# Minibinder mutations against a Neisseriaceae periplasmic protein

A tryptophan on a β-strand was the landmark of this site on the target, a periplasmic protein from Neisseriaceae. All structures and outcomes below were computed, with each verdict resting on a prediction of the interface and none on a binding experiment.

Target sequence: MKKTLLAALLAAALPVTVYADDAQPTPNFRLGAVDANRQDQGFLPDGEFLFRNQPDRLLCWELTGLSEFALSANVTETFVSPKSARFANAASSVDGTEHKISSNLPVIRADGKAPYIRHCWRMEPTDPLGEYSLQVDVNGVSYPAKTFQFKAY

Starting binder: MAVPISIAEQFVNLIANARSKEEAKRILKFALEFVSAEELAEYFSKLGEEYLELAEELLEEVERR

Predicted complex (target, then binder):
Amino acid sequence: MKKTLLAALLAAALPVTVYADDAQPTPNFRLGAVDANRQDQGFLPDGEFLFRNQPDRLLCWELTGLSEFALSANVTETFVSPKSARFANAASSVDGTEHKISSNLPVIRADGKAPYIRHCWRMEPTDPLGEYSLQVDVNGVSYPAKTFQFKAY
Amino acid sequence: MAVPISIAEQFVNLIANARSKEEAKRILKFALEFVSAEELAEYFSKLGEEYLELAEELLEEVERR
């Protein structure tokens, strides 16, 4: 005698609620020093400092967490120098202390990463020492200014 | 005078640090939207002879379109 009671499959009707994912990656703006020769990278410790005797210590910024939509972005970099200075391709104020650089920069994509923008600058021995600031605008969106120091050593 | 790191040099560093040949080719294909193959080759040669040879191989594969 075969009496197999099949357990009744209780289909609990739990509603599967599918919401559109409203969480966009939040853009994050970072500024810091980078070693041009260390390809595994990241921002260095004490990243607010650049040194005249270390020409491969670069000033870099990154805007991460972008939504993917375009291949490039219109970028304005506004530097303020501690005294009269020169920045390549800049429109500078009369006293030489404010420098605006407009460029079209690639929006970089890598597998498993949100699109991002990165730009780096090399300070040269003739650049004035002291405190600088940088503000970056990307496609008309302004990010808070950040400061860095250019020191002799 | 403060000088920006060129877009070509930036792409060369990304390609040199790519985790796979497929990723390197994707980055190279994208880079060619912004800079010339000649400009990229200049920066690859600065990295070393093996990088220049790799770059030439990758460029041939990508430029075959």

The 65-residue binder laid its N-terminal loop across target Trp121, making backbone hydrogen bonds to the flanking Cys120 and Arg122. Its first two helices covered the target strand around Pro106. Each candidate was made from, and compared with, the best design so far, called the template.

## Leu14→Glu/Phe30→Leu/Phe34→Ser

Leu14→Glu/Phe30→Leu/Phe34→Ser underperformed the starting template in silico by a wide margin. The two phenylalanines had together covered target Leu71, Ser72, Pro106 and Val107, whereas Leu30 only grazed Val107 and Ser34 made no lasting contact. Glu14 traded packing against target Ile108 for a hydrogen bond to Tyr116. Lost nonpolar coverage was a likely cause, though the three effects could not be separated.

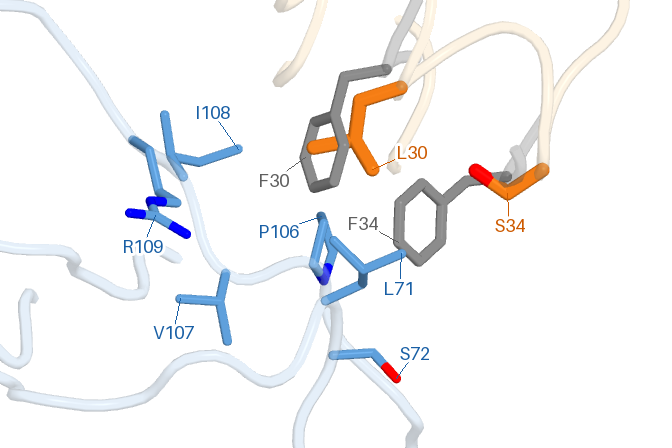
Phe30→Leu/Phe34→Ser near target Leu71, Ser72 and Pro106, with old side chains gray, new ones orange and target residues blue. Dashes in these pictures mark polar contacts in a single prediction; the text follows the consensus of the predictions, so the two can differ.

## Pro4→Phe/Gln10→Arg/Leu14→Arg

Pro4→Phe/Gln10→Arg/Leu14→Arg was predicted to bind far more weakly. In the template, Pro4 rested on target Trp121, Gln10 hydrogen-bonded to the target Arg118 backbone, and Leu14 met target Ile108. Two new positive charges near that arginine may have been repelled, but no reliable pose emerged to check this.

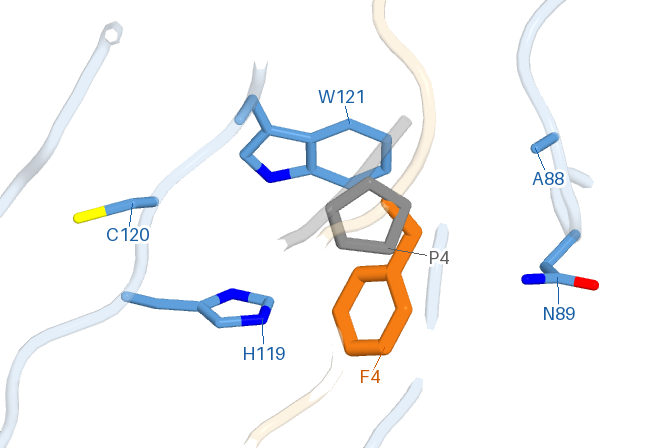
Pro4→Phe beside target His119 and Trp121.

## Val3→Arg/Phe11→Tyr/Ala16→Val

Val3→Arg/Phe11→Tyr/Ala16→Val was computed to be strongly unfavorable. Arg3 kept the backbone bond to target Arg122 and added a salt bridge to Glu124, Tyr11 stayed on target Pro106, and position 16 remained out of contact. Binder Ile7 lost target Leu105, and Phe30 lost target Pro106. These modest changes did not readily explain so large a drop.

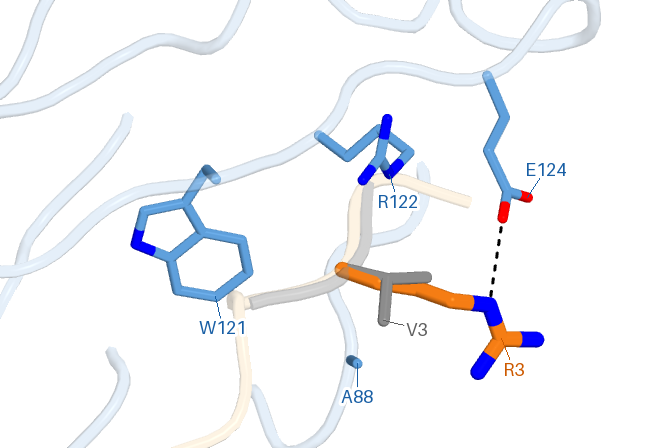
Val3→Arg near target Arg122 and Glu124.

## Met1→Phe/Ile5→Trp/Phe30→Ile

Predicted binding was much weaker with Met1→Phe/Ile5→Trp/Phe30→Ile, and the binder could not be placed with confidence. Met1 had lain along target Arg86, Phe87 and Ala88, while Ile5 fitted against target Leu58, Cys120 and Arg122. Tryptophan may have been too bulky there, though the ring covering target Pro106 from position 30 was also removed.

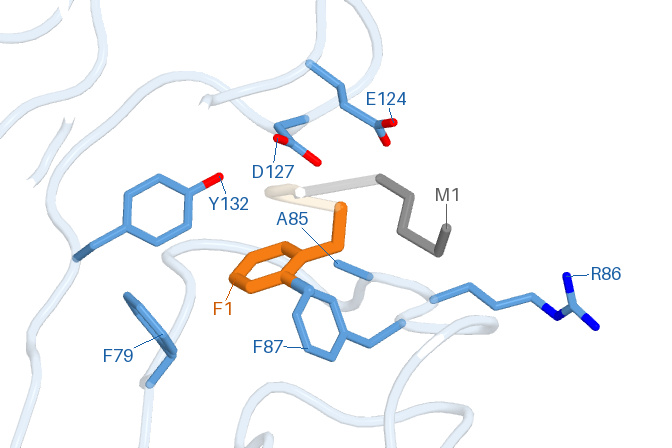
Met1→Phe with target Arg86, Phe87 and Asp127.

## Ile5→Ala/Phe11→Tyr/Phe34→Leu

The Ile5→Ala/Phe11→Tyr/Phe34→Leu candidate underperformed in silico. Ala5 held the backbone bond to target Cys120 but no longer reached Leu58 or Arg122, and Leu34 retained only target Pro106. The binder shifted, with Tyr11 moving to target Ile108 and the Arg109 backbone. New polar contacts apparently did not make up for the thinner packing.

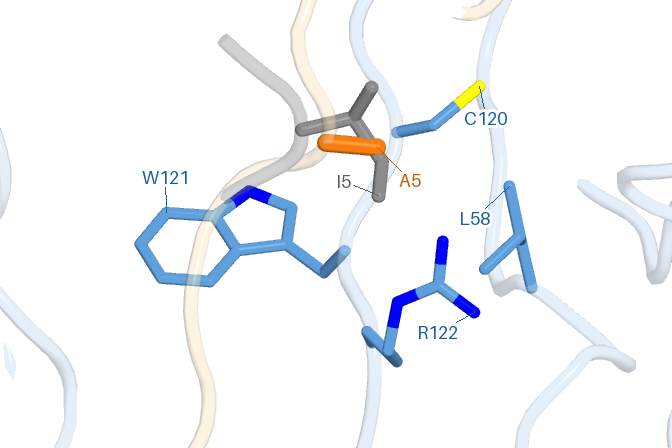
Ile5→Ala among target Leu58, Cys120 and Arg122.

## Pro4→Ala/Ile7→Tyr/Phe11→Tyr

With Pro4→Ala/Ile7→Tyr/Phe11→Tyr, the binder was predicted to bind far more weakly. Ala4 still touched target Trp121 and Tyr11 still touched target Pro106, but Tyr7 kept only target Leu105, losing Pro106, and the pose moved. A looser loop or crowding by the new ring could have contributed. All three candidates containing Tyr11 fared poorly, although it was never tested alone.

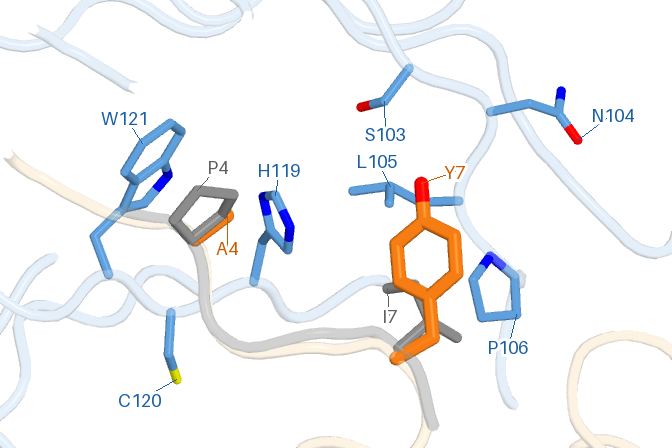
Ile7→Tyr and Pro4→Ala near target Leu105, Pro106 and Trp121.

## Ile7→Leu/Leu14→Val/Phe34→Ser

Ile7→Leu/Leu14→Val/Phe34→Ser underperformed heavily in silico. Leu7 and Val14 still reached target Pro106 and Ile108, respectively, but Ser34 gave up the target patch of Leu71, Ser72 and Pro106. The binder shifted, and its Phe30 lost target Val107. This second large loss with Ser34 suggested that a small polar side chain could not replace the ring.

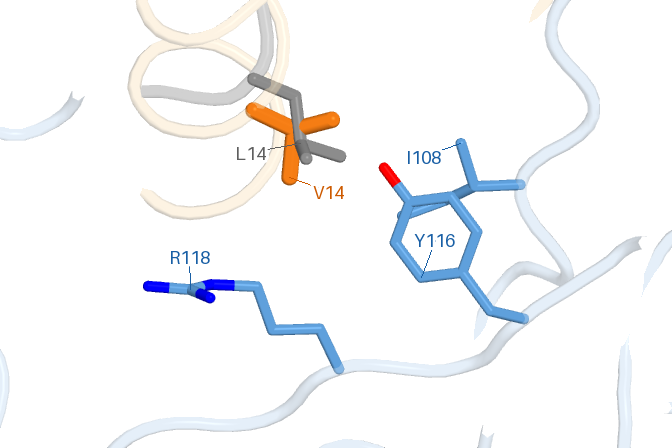
Leu14→Val near target Ile108 and Tyr116, with the old binder superimposed on the new pose.

## Ala2→Ser/Pro4→Gln/Ile7→Val

Ala2→Ser/Pro4→Gln/Ile7→Val was computed to be unfavorable. Ser2 and Gln4 added hydrogen bonds to target Asp127 and His119, respectively, while Val7 lost target Leu105 and the Met1 backbone lost its bond to target Glu124. Polar groups must shed water to pair up, which may be why the extra bonds brought no net gain.

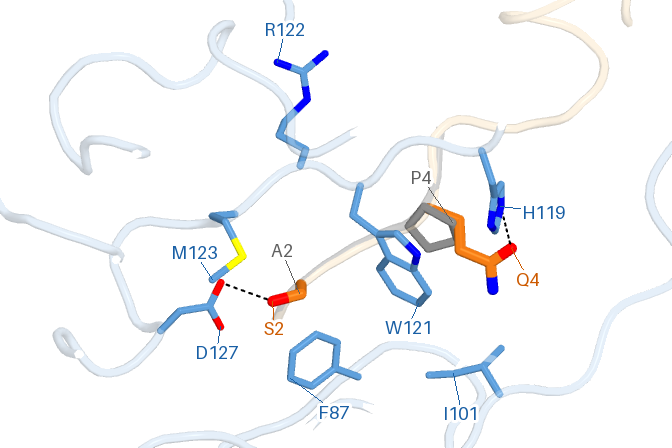
Ala2→Ser/Pro4→Gln with target His119, Trp121 and Asp127.

## Arg26→His/Phe30→Asn/Phe34→Val

Weaker binding was predicted for Arg26→His/Phe30→Asn/Phe34→Val. His26 replaced the salt bridge to target Asp111 with a hydrogen bond, Asn30 exchanged nonpolar packing for a bond to the target Arg109 backbone, and Val34 reached only target Pro106. Removing both aromatic rings again seemed the likeliest cost.

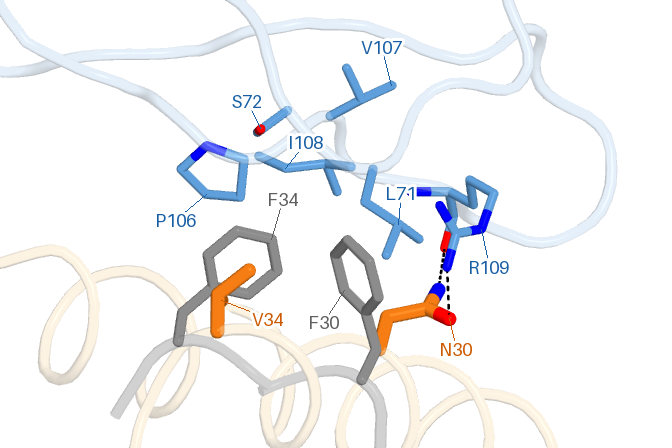
Phe30→Asn/Phe34→Val beside target Leu71, Pro106 and Arg109.

## Ala2→Asn/Gln10→Lys/Leu14→His

Ala2→Asn/Gln10→Lys/Leu14→His fell far below the template in silico and yielded no trustworthy pose. Ala2 had been tucked against target Phe87 and Trp121, and Leu14 against target Ile108, surroundings that may suit polar replacements poorly. Lysine also removed the amide that had bonded to the target Arg118 backbone.

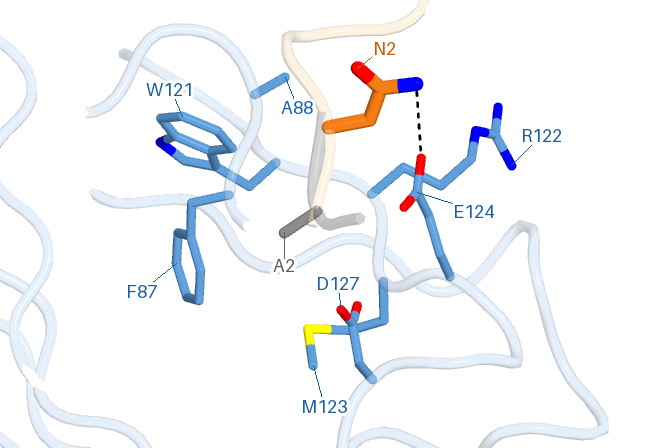
Ala2→Asn among target Phe87, Trp121 and Asp127.

## Met1→Tyr/Ala2→Gly/Arg26→Leu

The computed effect of Met1→Tyr/Ala2→Gly/Arg26→Leu was strongly unfavorable. Glycine removed the methyl group facing target Phe87 and Trp121, tyrosine put a rigid ring in place of flexible methionine, and leucine could not form a salt bridge with target Asp111. The N-terminus may have lost its grip, but the pose was too uncertain to tell.

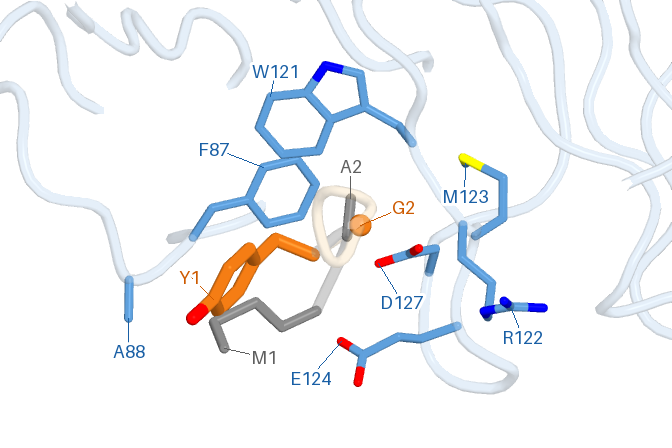
Met1→Tyr/Ala2→Gly near target Phe87, Ala88 and Trp121.

## Val3→Arg/Glu23→Trp/Arg26→Leu

Val3→Arg/Glu23→Trp/Arg26→Leu roughly matched the template in silico and was not kept. Arg3 again paired with target Glu124, and Trp23 lay across target Ala110, Asp111 and Gly112, while Leu26 forfeited the salt bridge to Asp111. Gains and losses may have cancelled. Evidently neither Arg3 nor Leu26 was always damaging, despite their presence in earlier large drops.

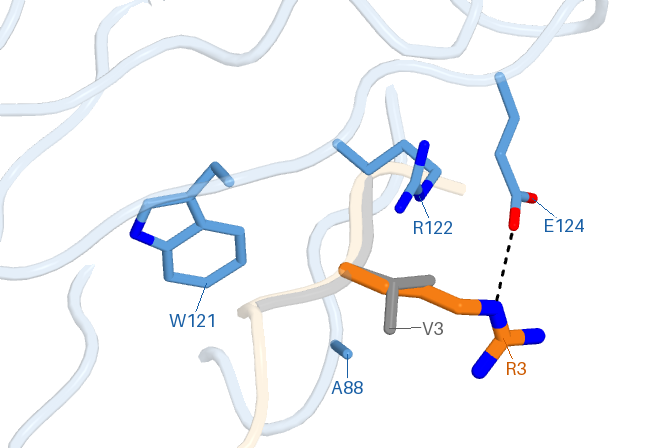
Val3→Arg with target Ala88, Arg122 and Glu124.

## Met1→Ser/Pro4→Met/Ile7→Arg

Predicted binding was essentially unchanged by Met1→Ser/Pro4→Met/Ile7→Arg, so the template stayed. Ser1 lost packing against target Phe87 and Ala88 but kept backbone bonds to Thr126 and Asp127. Met4 spanned target His119 and Trp121, perhaps compensating, and Arg7 still leaned on target Pro106.

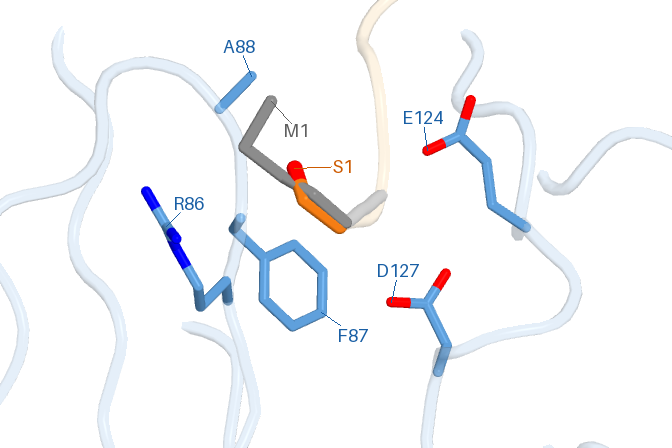
Met1→Ser beside target Arg86, Phe87 and Asp127.

## Pro4→Asn/Ile7→Leu/Arg26→His

Pro4→Asn/Ile7→Leu/Arg26→His was computed to be about neutral and was not carried forward. Asn4 touched target His119 as well as Trp121, Leu7 retained target Pro106, and His26 had no stable partner. The salt bridge from position 26 to target Asp111 again looked dispensable.

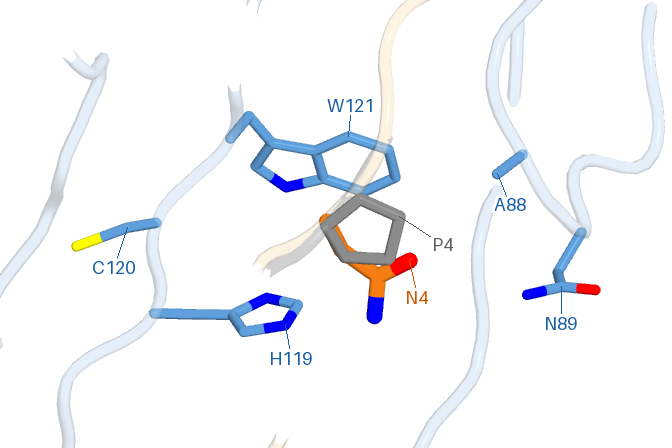
Pro4→Asn next to target His119 and Trp121.

## Ala2→Pro/Ile5→Val/Asn17→His

Ala2→Pro/Ile5→Val/Asn17→His outperformed the template in silico and replaced it. Pro2, lacking an amide hydrogen, gave up the backbone bond to target Arg86 but kept the one to Ala88 and nestled against Phe87, Met123 and Asp127. Val5 preserved contact with target Leu58 and Cys120. Where Asn17 had made no lasting contact, His17 hydrogen-bonded to target Arg38 and packed against Asp40.

Binder Glu9 also gained a salt bridge to target Arg122, and Asn13 bonded to the target backbone at Ala36 and Gln39. A stiffer N-terminus and a wider interface were both plausible reasons, with no single mutation isolated.

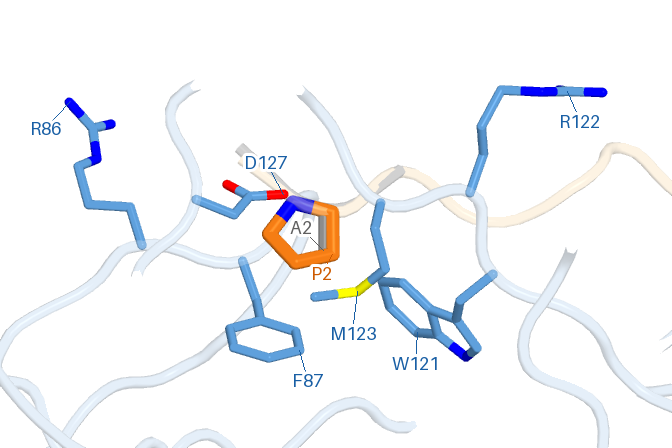
Ala2→Pro among target Phe87, Met123 and Asp127.

## Val12→Ala/Ile27→Leu/Arg65→Glu

Val12→Ala/Ile27→Leu/Arg65→Glu was predicted to bind about as well as the new template and was not retained. Positions 12 and 65 stayed out of contact. Ile27 had rested on target Ala110 and Asp111, whereas Leu27 merely brushed Arg109. A regained salt bridge between binder Arg26 and target Asp111 may have offset that loss.

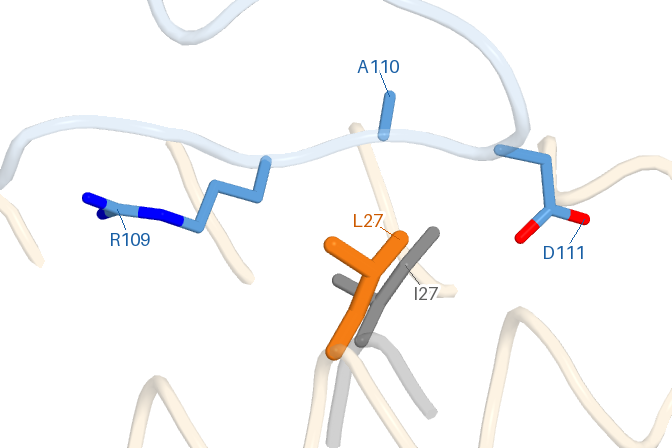
Ile27→Leu beside target Arg109, Ala110 and Asp111.

## Val3→Lys/Ala41→Leu/Ala55→Gly

Val3→Lys/Ala41→Leu/Ala55→Gly was predicted to bind more tightly and became the template. Lys3 kept valine's backbone bond to target Arg122, adding packing against Ala88 and a salt bridge to Glu124. Binder His17 gained a bond to the target Asn37 backbone.

Lys3 was the only mutated residue in steady contact, but arginine had made the same salt bridge twice in candidates that did not improve. The difference could have come from lysine's fit, the accompanying template, or indirect effects of Leu41 and Gly55 in the binder's third and fourth helices.

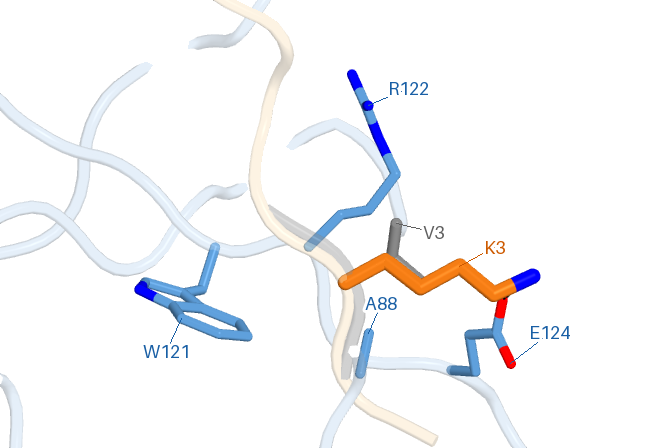
Val3→Lys near target Ala88, Arg122 and Glu124.

## Met1→His/Phe30→Trp/Phe34→Tyr

Met1→His/Phe30→Trp/Phe34→Tyr underperformed sharply in silico. His1 lost target Phe87 and Ala88, and Trp30 kept target Val107 and Ile108 but lost Pro106 and Arg109. Tyr34 exchanged packing on target Leu71 and Ser72 for a hydrogen bond to the Leu71 backbone. All three had fewer packing partners, suggesting that shape mattered beyond aromatic character.

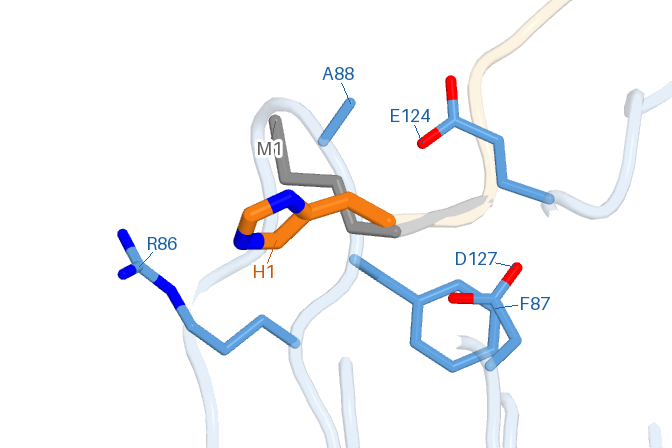
Met1→His with target Arg86, Phe87 and Ala88.

## The resulting design

The best design overall carried Ala2→Pro/Val3→Lys/Ile5→Val/Asn17→His/Ala41→Leu/Ala55→Gly. It outperformed the starting binder in silico, and its interface was predicted with confidence.

Final sequence: MPKPVSIAEQFVNLIAHARSKEEAKRILKFALEFVSAEELLEYFSKLGEEYLELGEELLEEVERR

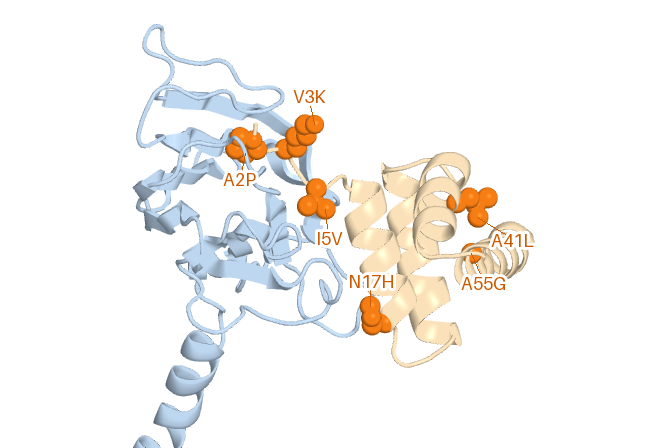
The whole final complex, with the target pale blue, the binder pale orange and side chains that differ from the start as orange spheres.

## What this target wanted from a binder

The predictions favored an N-terminal loop whose backbone paired with target Ala88, Cys120 and Arg122. The best combination placed Met1 and Pro2 against target Phe87, a positive Lys3 beside target Glu124, and a compact, branched Val5 on target Leu58. Positions 4 and 7 accepted several side chains in candidates that kept contact with target Trp121 and Pro106.

On the helices, the predictions favored phenylalanines at 11, 30 and 34 around target Pro106, with Leu14 retained. Polar residues completed the interface: Glu9 paired with target Arg122, Gln10 with the target Arg118 backbone, and Asn13 and His17 with the target loop from Ala36 to Asp40.

They disfavored candidates that replaced any of those phenylalanines, put a ring at position 1, placed tryptophan or alanine at 5, or added positive charge at 10. Because mutations always came in threes, these preferences remained inferences, but candidates that traded nonpolar packing for new hydrogen bonds around target Pro106 were repeatedly predicted to bind more weakly.